The target is UPF0311 protein A2148_03545, from Bacteria.

Target sequence: MKTHSERRQTVADLNAEFLFEVSVDLEEPQQMGATPHGDRRIYYVKGGTFEGPKLKGEVLPGGGDWLLLRPDGAGELDVRGTMRTDDGHLIYTYYRGIIHLPPEAFQRALQGETLDPSEYYFRTAPVYETASEKYGWLNRIVAVAVGRFAPNWVGYKVYAIL

Starting minibinder sequence: MSKKLKKQKKEYLKEAQKIIDEHYKENGNPTSSKAQEKLAKKFVPLLKKYGLKMNVEQAFVLIFLASMYGITLEEEMEMIFDKQLN

The predicted pose of the binder on its target:
Amino acid sequence: MKTHSERRQTVADLNAEFLFEVSVDLEEPQQMGATPHGDRRIYYVKGGTFEGPKLKGEVLPGGGDWLLLRPDGAGELDVRGTMRTDDGHLIYTYYRGIIHLPPEAFQRALQGETLDPSEYYFRTAPVYETASEKYGWLNRIVAVAVGRFAPNWVGYKVYAIL
Amino acid sequence: MSKKLKKQKKEYLKEAQKIIDEHYKENGNPTSSKAQEKLAKKFVPLLKKYGLKMNVEQAFVLIFLASMYGITLEEEMEMIFDKQLN
Repeated sequence: MKTHSERRQTVADLNAEFLFEVSVDLEEPQQMGATPHGDRRIYYVKGGTFEGPKLKGEVLPGGGDWLLLRPDGAGELDVRGTMRTDDGHLIYTYYRGIIHLPPEAFQRALQGETLDPSEYYFRTAPVYETASEKYGWLNRIVAVAVGRFAPNWVGYKVYAIL
Repeated sequence: MSKKLKKQKKEYLKEAQKIIDEHYKENGNPTSSKAQEKLAKKFVPLLKKYGLKMNVEQAFVLIFLASMYGITLEEEMEMIFDKQLN
């Protein structure tokens, strides 16, 4: 029976493959303000693009993020959307996620420094659903994404967990 | 903090409050991202007057972040001053 080295090797089992990068333009947020559940904001998708080695195409309008800014300073993403491949296949996506700016990164921004995406936590776990035979493998993966944001915009690098 | 810096901070916060009050009067609360960008443009001359470093894009991102994390505009303007001059 192995001991510490087995736990270390088990952690090293996690592998990821880059799928695609996403760029999404957002409408002006619909801001509920401070509700009993937190600061609710709804960002509707204007459109966007995605591109990667296995597929590329557009992000369609009509989706959105029902973001909740919690009292503890974290944002909870709650997103639904549609992608269309350049060869005409529709892919539904749904995900939750967390965005959090650590105090150190906020302090640097207060100094007048430009905020680097590596300085904040923005992670999602997108789920994909499609009737496409060609892209049907998307129905059978677990994915994670690394996000970055700007006013009225969001971007992701999306990875399949192997 | 020096006595001179305390007086300077008091005047800065007074001017910032006037801009903030006008912003909410014109736009309500909560405000749109478009209104927040306009606010950033009003803050930058004030920041420069007090020797604080920040361009319009940086100020806009900070206003957006403060809104995202529930920090008031008053708190944020004070944090900028304290971080850069105190």

Every structure and binding effect here is predicted by computer, and none is measured.

Q: Is P30T+M54H deleterious to binding of the target?

A: Yes, it is predicted to be deleterious, so the starting design remains the parent, the best so far. Two binder loop residues lie against the target, Pro30 on Gln31 and Met54 on Leu110. The edits remove a rigid proline and a hydrophobic side chain. Either could matter, but the design has no reliable bound model to show which.

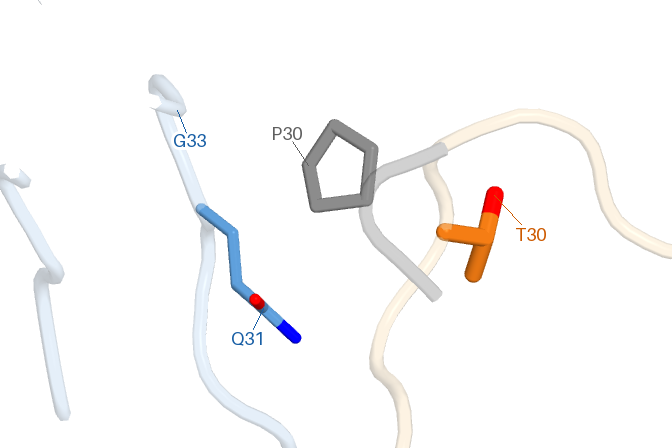
P30T laid onto the parent's pose near target Gln31 and Gly33, with the old side chain gray, the new one orange and target residues blue. Each close-up shows one of several predicted models, with close polar atoms joined by dashes; only those that persist from model to model count as bonds in the text.

Q: Any binding penalty from K34M+I71V?

A: Yes, a predicted penalty, and the parent stays. Binder Lys34 has a backbone hydrogen bond with target Glu28, and Ile71 rests on target Phe106. Losing a positive charge near Glu28 might hurt, as might the shorter reach of valine, but the new contacts are too uncertain to tell.

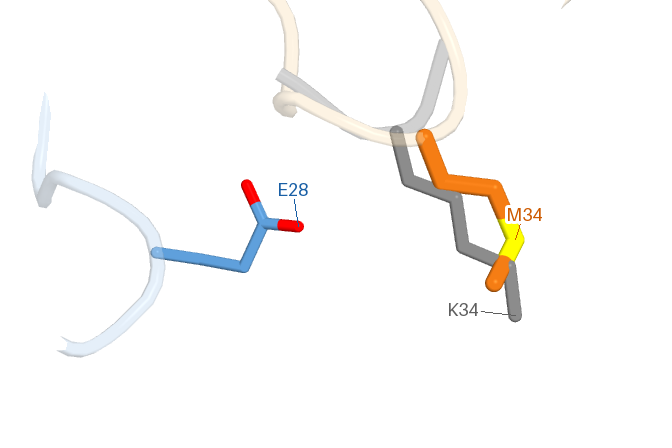
K34M laid onto the parent's pose beside target Glu28.

Q: I'm worried F60H might wreck binding. Should I be?

A: No, it is predicted to enhance binding greatly, and this design becomes the parent. In the binder's third helix, His60 lies against target Pro151 just as Phe60 did. Elsewhere, binder Ser33 gains contact with target Asn152 and Met68 a backbone hydrogen bond with target Arg41, while Lys34 and Ser67 each lose a hydrogen bond. A smaller, more polar ring may seat the helix better, though the contacts hardly explain so large a gain.

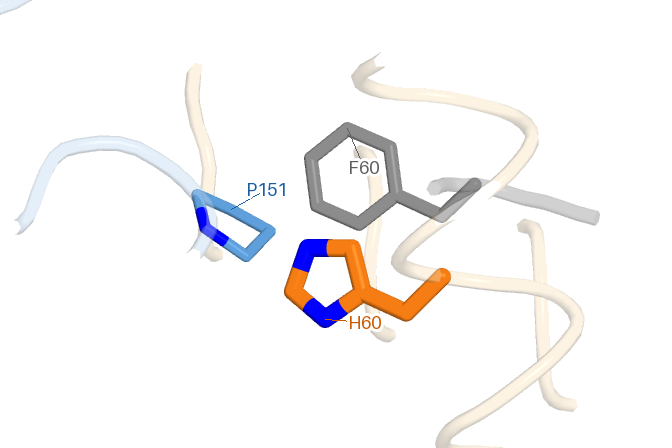
F60H beside target Pro151.

Q: After M54V+L62W, does binding to the target go down?

A: Yes, predicted binding falls steeply, and both edits are dropped. Binder Leu62 fits against Phe106, Ala109 and Leu110, a hydrophobic patch on a target helix. Tryptophan may be too bulky there, but valine at binder position 54 could also lose touch with Leu110. No dependable complex emerges to separate these ideas.

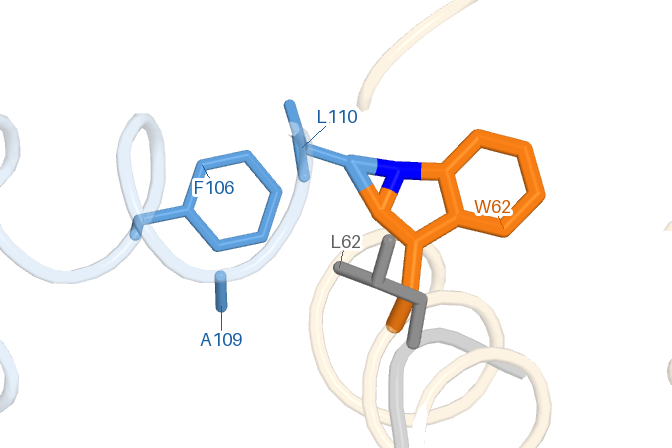
L62W among target Phe106, Ala109 and Leu110.

Q: Is S67H deleterious to binding?

A: No, it is predicted to be about neutral, and the parent keeps serine. Like Ser67, binder His67 makes a hydrogen bond with target Gln31 and a backbone hydrogen bond with target Arg41. Its ring also leans on Gln31, to no evident benefit.

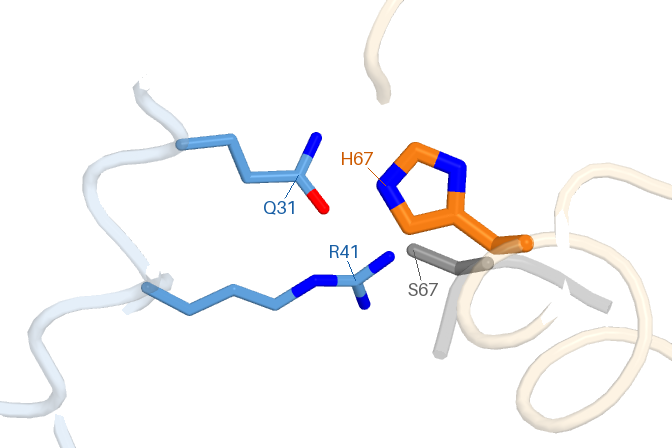
S67H beside target Gln31 and Arg41.

Q: Any binding penalty from F64W+I80Y?

A: Yes, a large one is predicted, and neither edit is kept. Binder Phe64 sits on target Phe149 and Pro151, whereas Ile80 only grazes target Leu110. Both replacements are bigger, so crowding is plausible, but the design cannot be placed reliably and neither edit can be blamed alone.

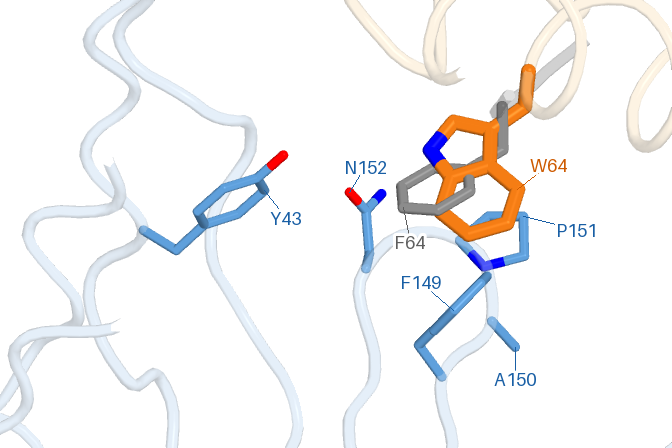
F64W with target Tyr43, Phe149 and Pro151.

Q: Should I worry that S32H might wreck binding?

A: Yes, binding is predicted to worsen sharply, so the parent stands. Ser32, in a binder loop, nestles against target Glu28. A ring may not fit where this small side chain does, or may reshape the loop. With no trustworthy bound structure, both remain guesses.

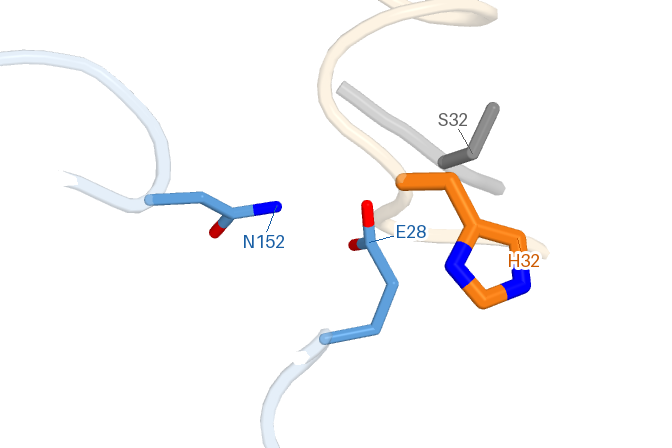
S32H laid onto the parent's pose near target Glu28 and Asn152.

Q: Does binding go down after F64V?

A: Yes, it goes far down in the prediction, and phenylalanine stays. Binder Val64 still reaches target Pro151 but loses target Phe149. Binder Leu65 picks up target Leu115, and hydrogen bonds shift elsewhere, with Ser33 and Met68 losing backbone bonds and Ser67 gaining a bond to target Arg41. A short, branched side chain probably cannot replace the contact between two aromatic rings.

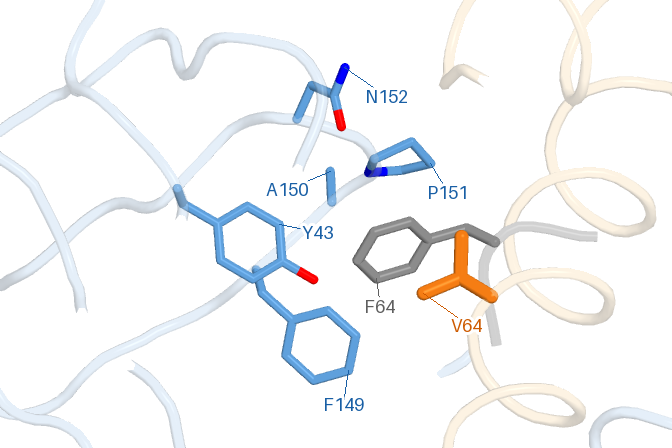
F64V with target Tyr43, Phe149 and Pro151.

Q: Is P30Q deleterious to binding of the target?

A: Yes, it is predicted to be strongly deleterious and is set aside. In this parent, binder Pro30 only brushes target Gln31, and where the edited binder would sit is unclear. So slight a contact does not explain the loss. Both replacements of Pro30 appear in poorer designs, suggesting that its restricted backbone holds the loop in shape.

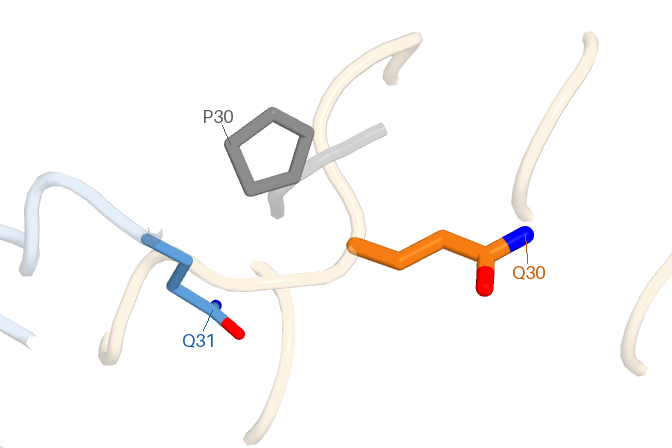
P30Q laid onto the parent's pose beside target Gln31.

Q: Does Q84W carry a binding penalty?

A: Yes, a heavy computed penalty, so glutamine remains. Gln84, in the binder's fourth helix, hydrogen-bonds to the backbone of target Leu110 and Gln111. Tryptophan still lies against Gln111 but makes neither bond. Binder Lys83 gains a backbone bond with Gln111, while Met79 loses target Phe106. The end of this target helix seems to favor an amide partner over a large ring.

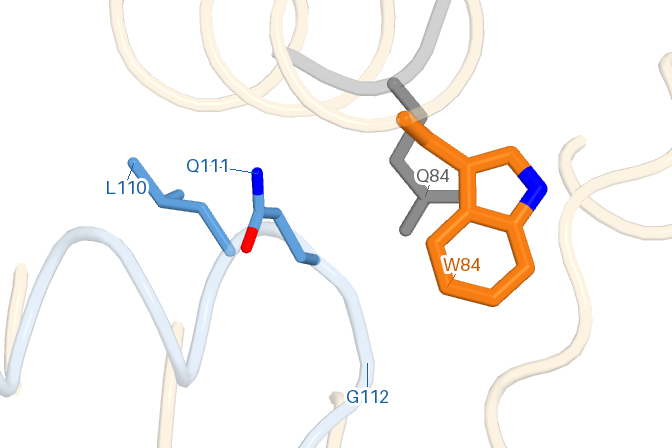
Q84W beside target Leu110, Gln111 and Gly112.

Q: I'm worried S67D+Y69M might wreck binding. Should I be?

A: No, binding is expected to improve, and both edits pass into the parent. Binder Asp67 gives up serine's hydrogen bond with target Gln31, keeps the backbone bond with target Arg41 and adds a salt bridge to that arginine. Binder Met69 touches target Phe106, whereas tyrosine touched Leu101. Binder Met68 loses its backbone bond with Arg41, and Met79 its contact with Phe106. The charge pair is an appealing explanation, but this design cannot divide the credit.

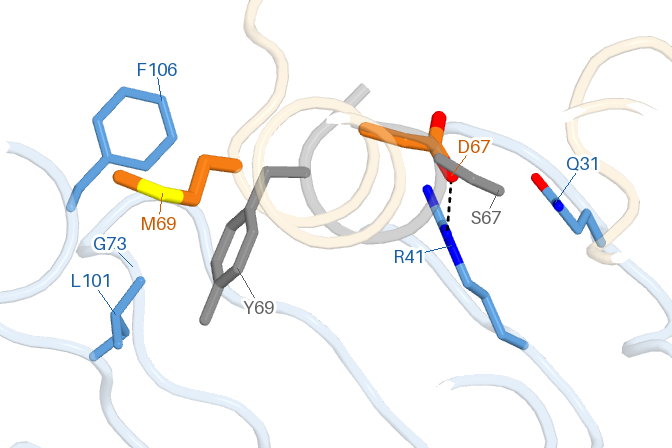
S67D+Y69M with target Gln31, Arg41, Leu101 and Phe106.

Q: After E76L, does binding to the target go down?

A: No, predicted binding goes up instead, and this design is the new parent. Binder Glu76 only skims target Leu110, and leucine lightly touches both Leu110 and Phe106, while binder Met54 eases away from Leu110. These contacts are faint, so the gain may come from removing a charge at the rim of a hydrophobic patch.

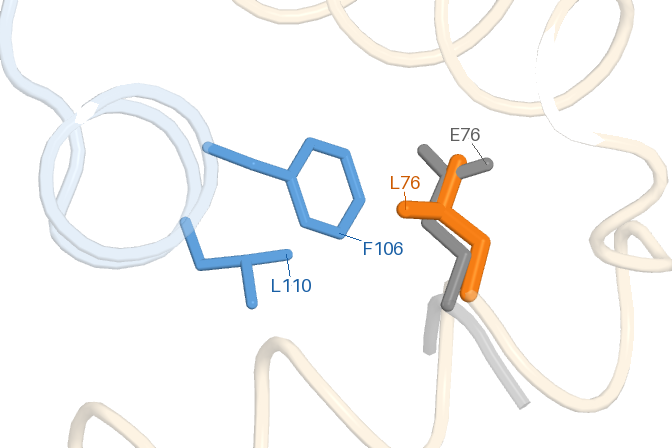
E76L near target Phe106 and Leu110.

Q: Is D67Q deleterious to binding?

A: Yes, severely so in the prediction, and aspartate is retained. Binder Gln67 keeps the backbone hydrogen bond with target Arg41 but, being uncharged, loses the salt bridge. Binder Met68 also leaves target Leu69. This supports a role for the negative charge in this parent, although glutamine's extra length may contribute to the loss.

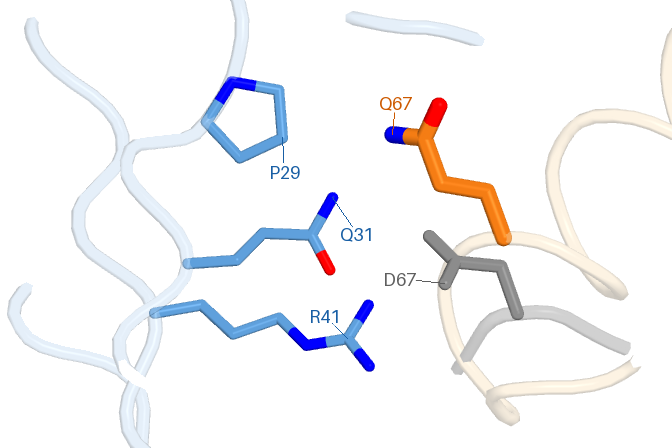
D67Q with target Pro29, Gln31 and Arg41.

Q: Any binding penalty from T31N?

A: None is predicted, and no bonus either, so the parent is unchanged. Binder Thr31 lies against target Gln31 and hydrogen-bonds to it, while asparagine scarcely reaches it. That bond appears dispensable, perhaps because water can serve both partners about as well.

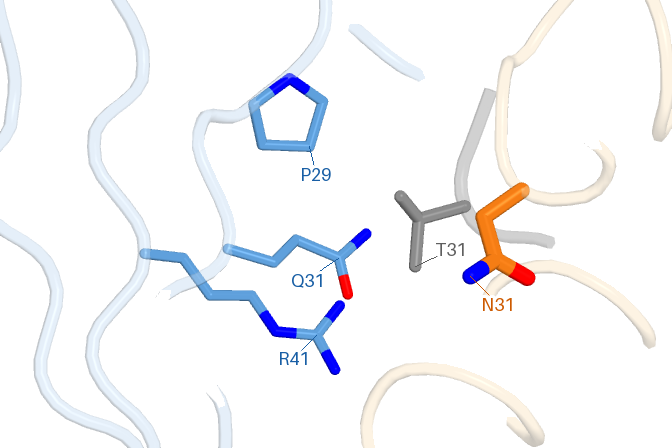
T31N with target Pro29, Gln31 and Arg41.

Q: Should I worry that S33T might spoil binding?

A: No, it seems to leave modelled binding alone, and serine stays. Binder Thr33 preserves the backbone bond with target Glu28 and the contact with target Asn152, adds hydrogen bonds to both and reaches target Pro151. The added contacts bring no clear gain, possibly because shedding water from polar groups costs what the bonds repay.

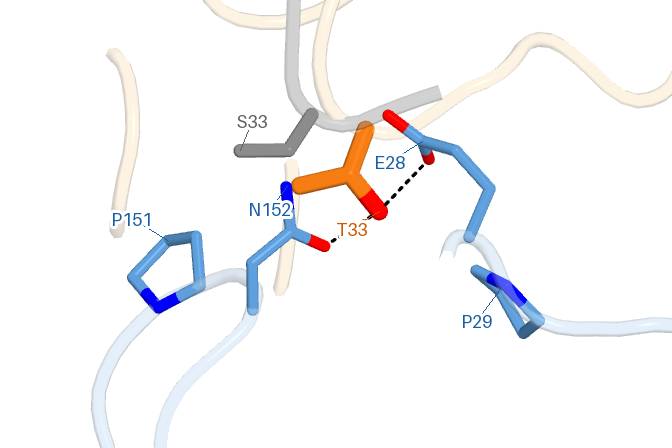
S33T among target Glu28, Pro151 and Asn152.

Q: Does binding go down after K83A?

A: No, it stays about level in the prediction, and the edit is not carried forward. Binder Lys83 hydrogen-bonds to target Gln107 and stretches along Gln107, Leu110 and Gln111. Alanine retains only Leu110, which suggests that the rest of the lysine contributes little.

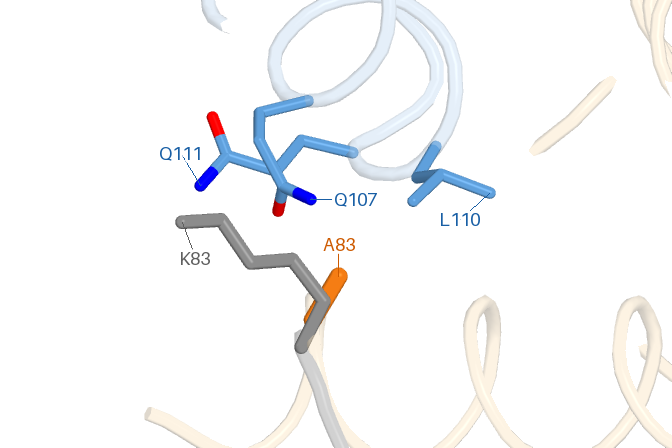
K83A beside target Gln107, Leu110 and Gln111.

Q: Is K83T deleterious to binding of the target?

A: No, it is computed to be roughly neutral, and the parent keeps lysine. Binder Thr83 loses target Gln107, still touches Leu110 and Gln111, and makes a backbone hydrogen bond with Gln111. Long, tiny and branched side chains thus fare alike here.

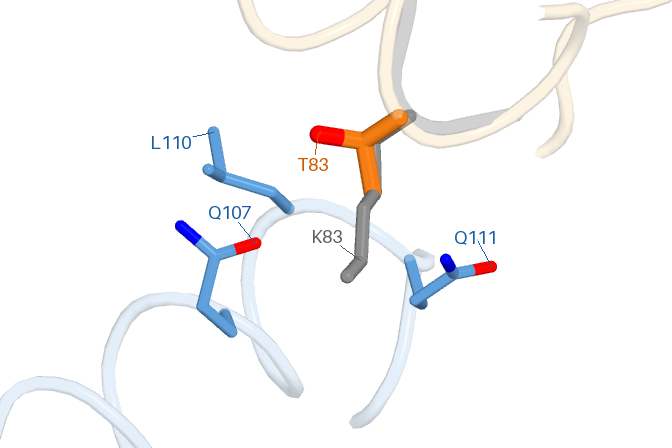
K83T beside target Gln107, Leu110 and Gln111.

Q: Any binding penalty from T31V+M54T?

A: Yes, a large predicted penalty, and the parent stands. Binder Val31 touches target Gln31 without threonine's hydrogen bond. Binder Met54 lightly touched target Ala109, Leu110 and Gly112, whereas Thr54 finds no lasting partner. Along the third helix, binder Gln58, Leu62 and Met68 lose target Thr114, Phe106 and Leu69 respectively, while Phe64 and Met69 gain target Ala150 and Leu101. Since T31N loses the same hydrogen bond harmlessly, Met54 may help position that helix, but neither edit is tested alone.

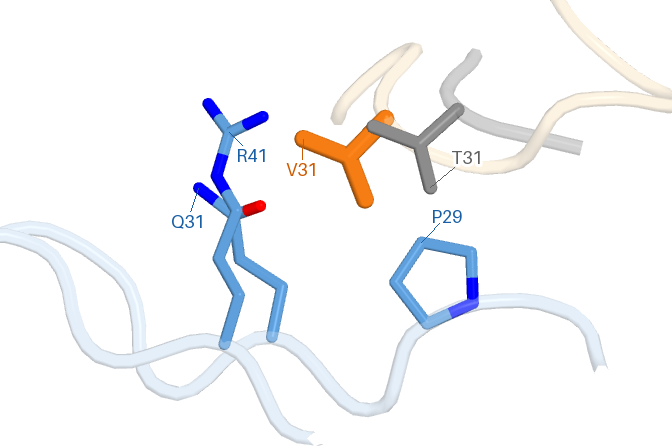
T31V with target Pro29, Gln31 and Arg41.

The best design overall carries F60H+S67D+Y69M+E76L. It is predicted to bind far better than the start, and its interface is modelled with confidence.

Final sequence: MSKKLKKQKKEYLKEAQKIIDEHYKENGNPTSSKAQEKLAKKFVPLLKKYGLKMNVEQAHVLIFLADMMGITLEELMEMIFDKQLN

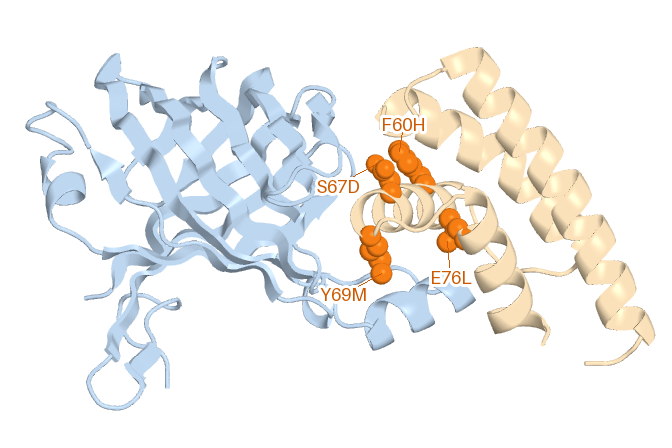
The whole final complex, with the target pale blue, the binder pale orange and the side chains that differ from the start as orange spheres.

For this target, the predictions favor a hydrophobic center with a few well-placed polar groups around it. Binder Leu62, Leu65, Met69, Ile71 and Met79 cover the target patch around Phe106 and Leu110, with leucine preferred to glutamate at position 76 on its rim. The binder's third helix does best with histidine at 60 against target Pro151, phenylalanine at 64 against target Phe149 and negatively charged aspartate at 67 opposite target Arg41. Glutamine at 84 supplies hydrogen bonding to the target backbone.

Binder positions 31, 33 and 83 tolerate the single edits tried. The predictions disfavor replacing Pro30, putting a bulky ring at 32 or 84, shrinking Phe64 and exchanging Asp67 for glutamine. Tryptophan at 62 or 64 and replacements of Met54, Lys34 or Ile71 also deserve caution, though that evidence comes only from paired edits.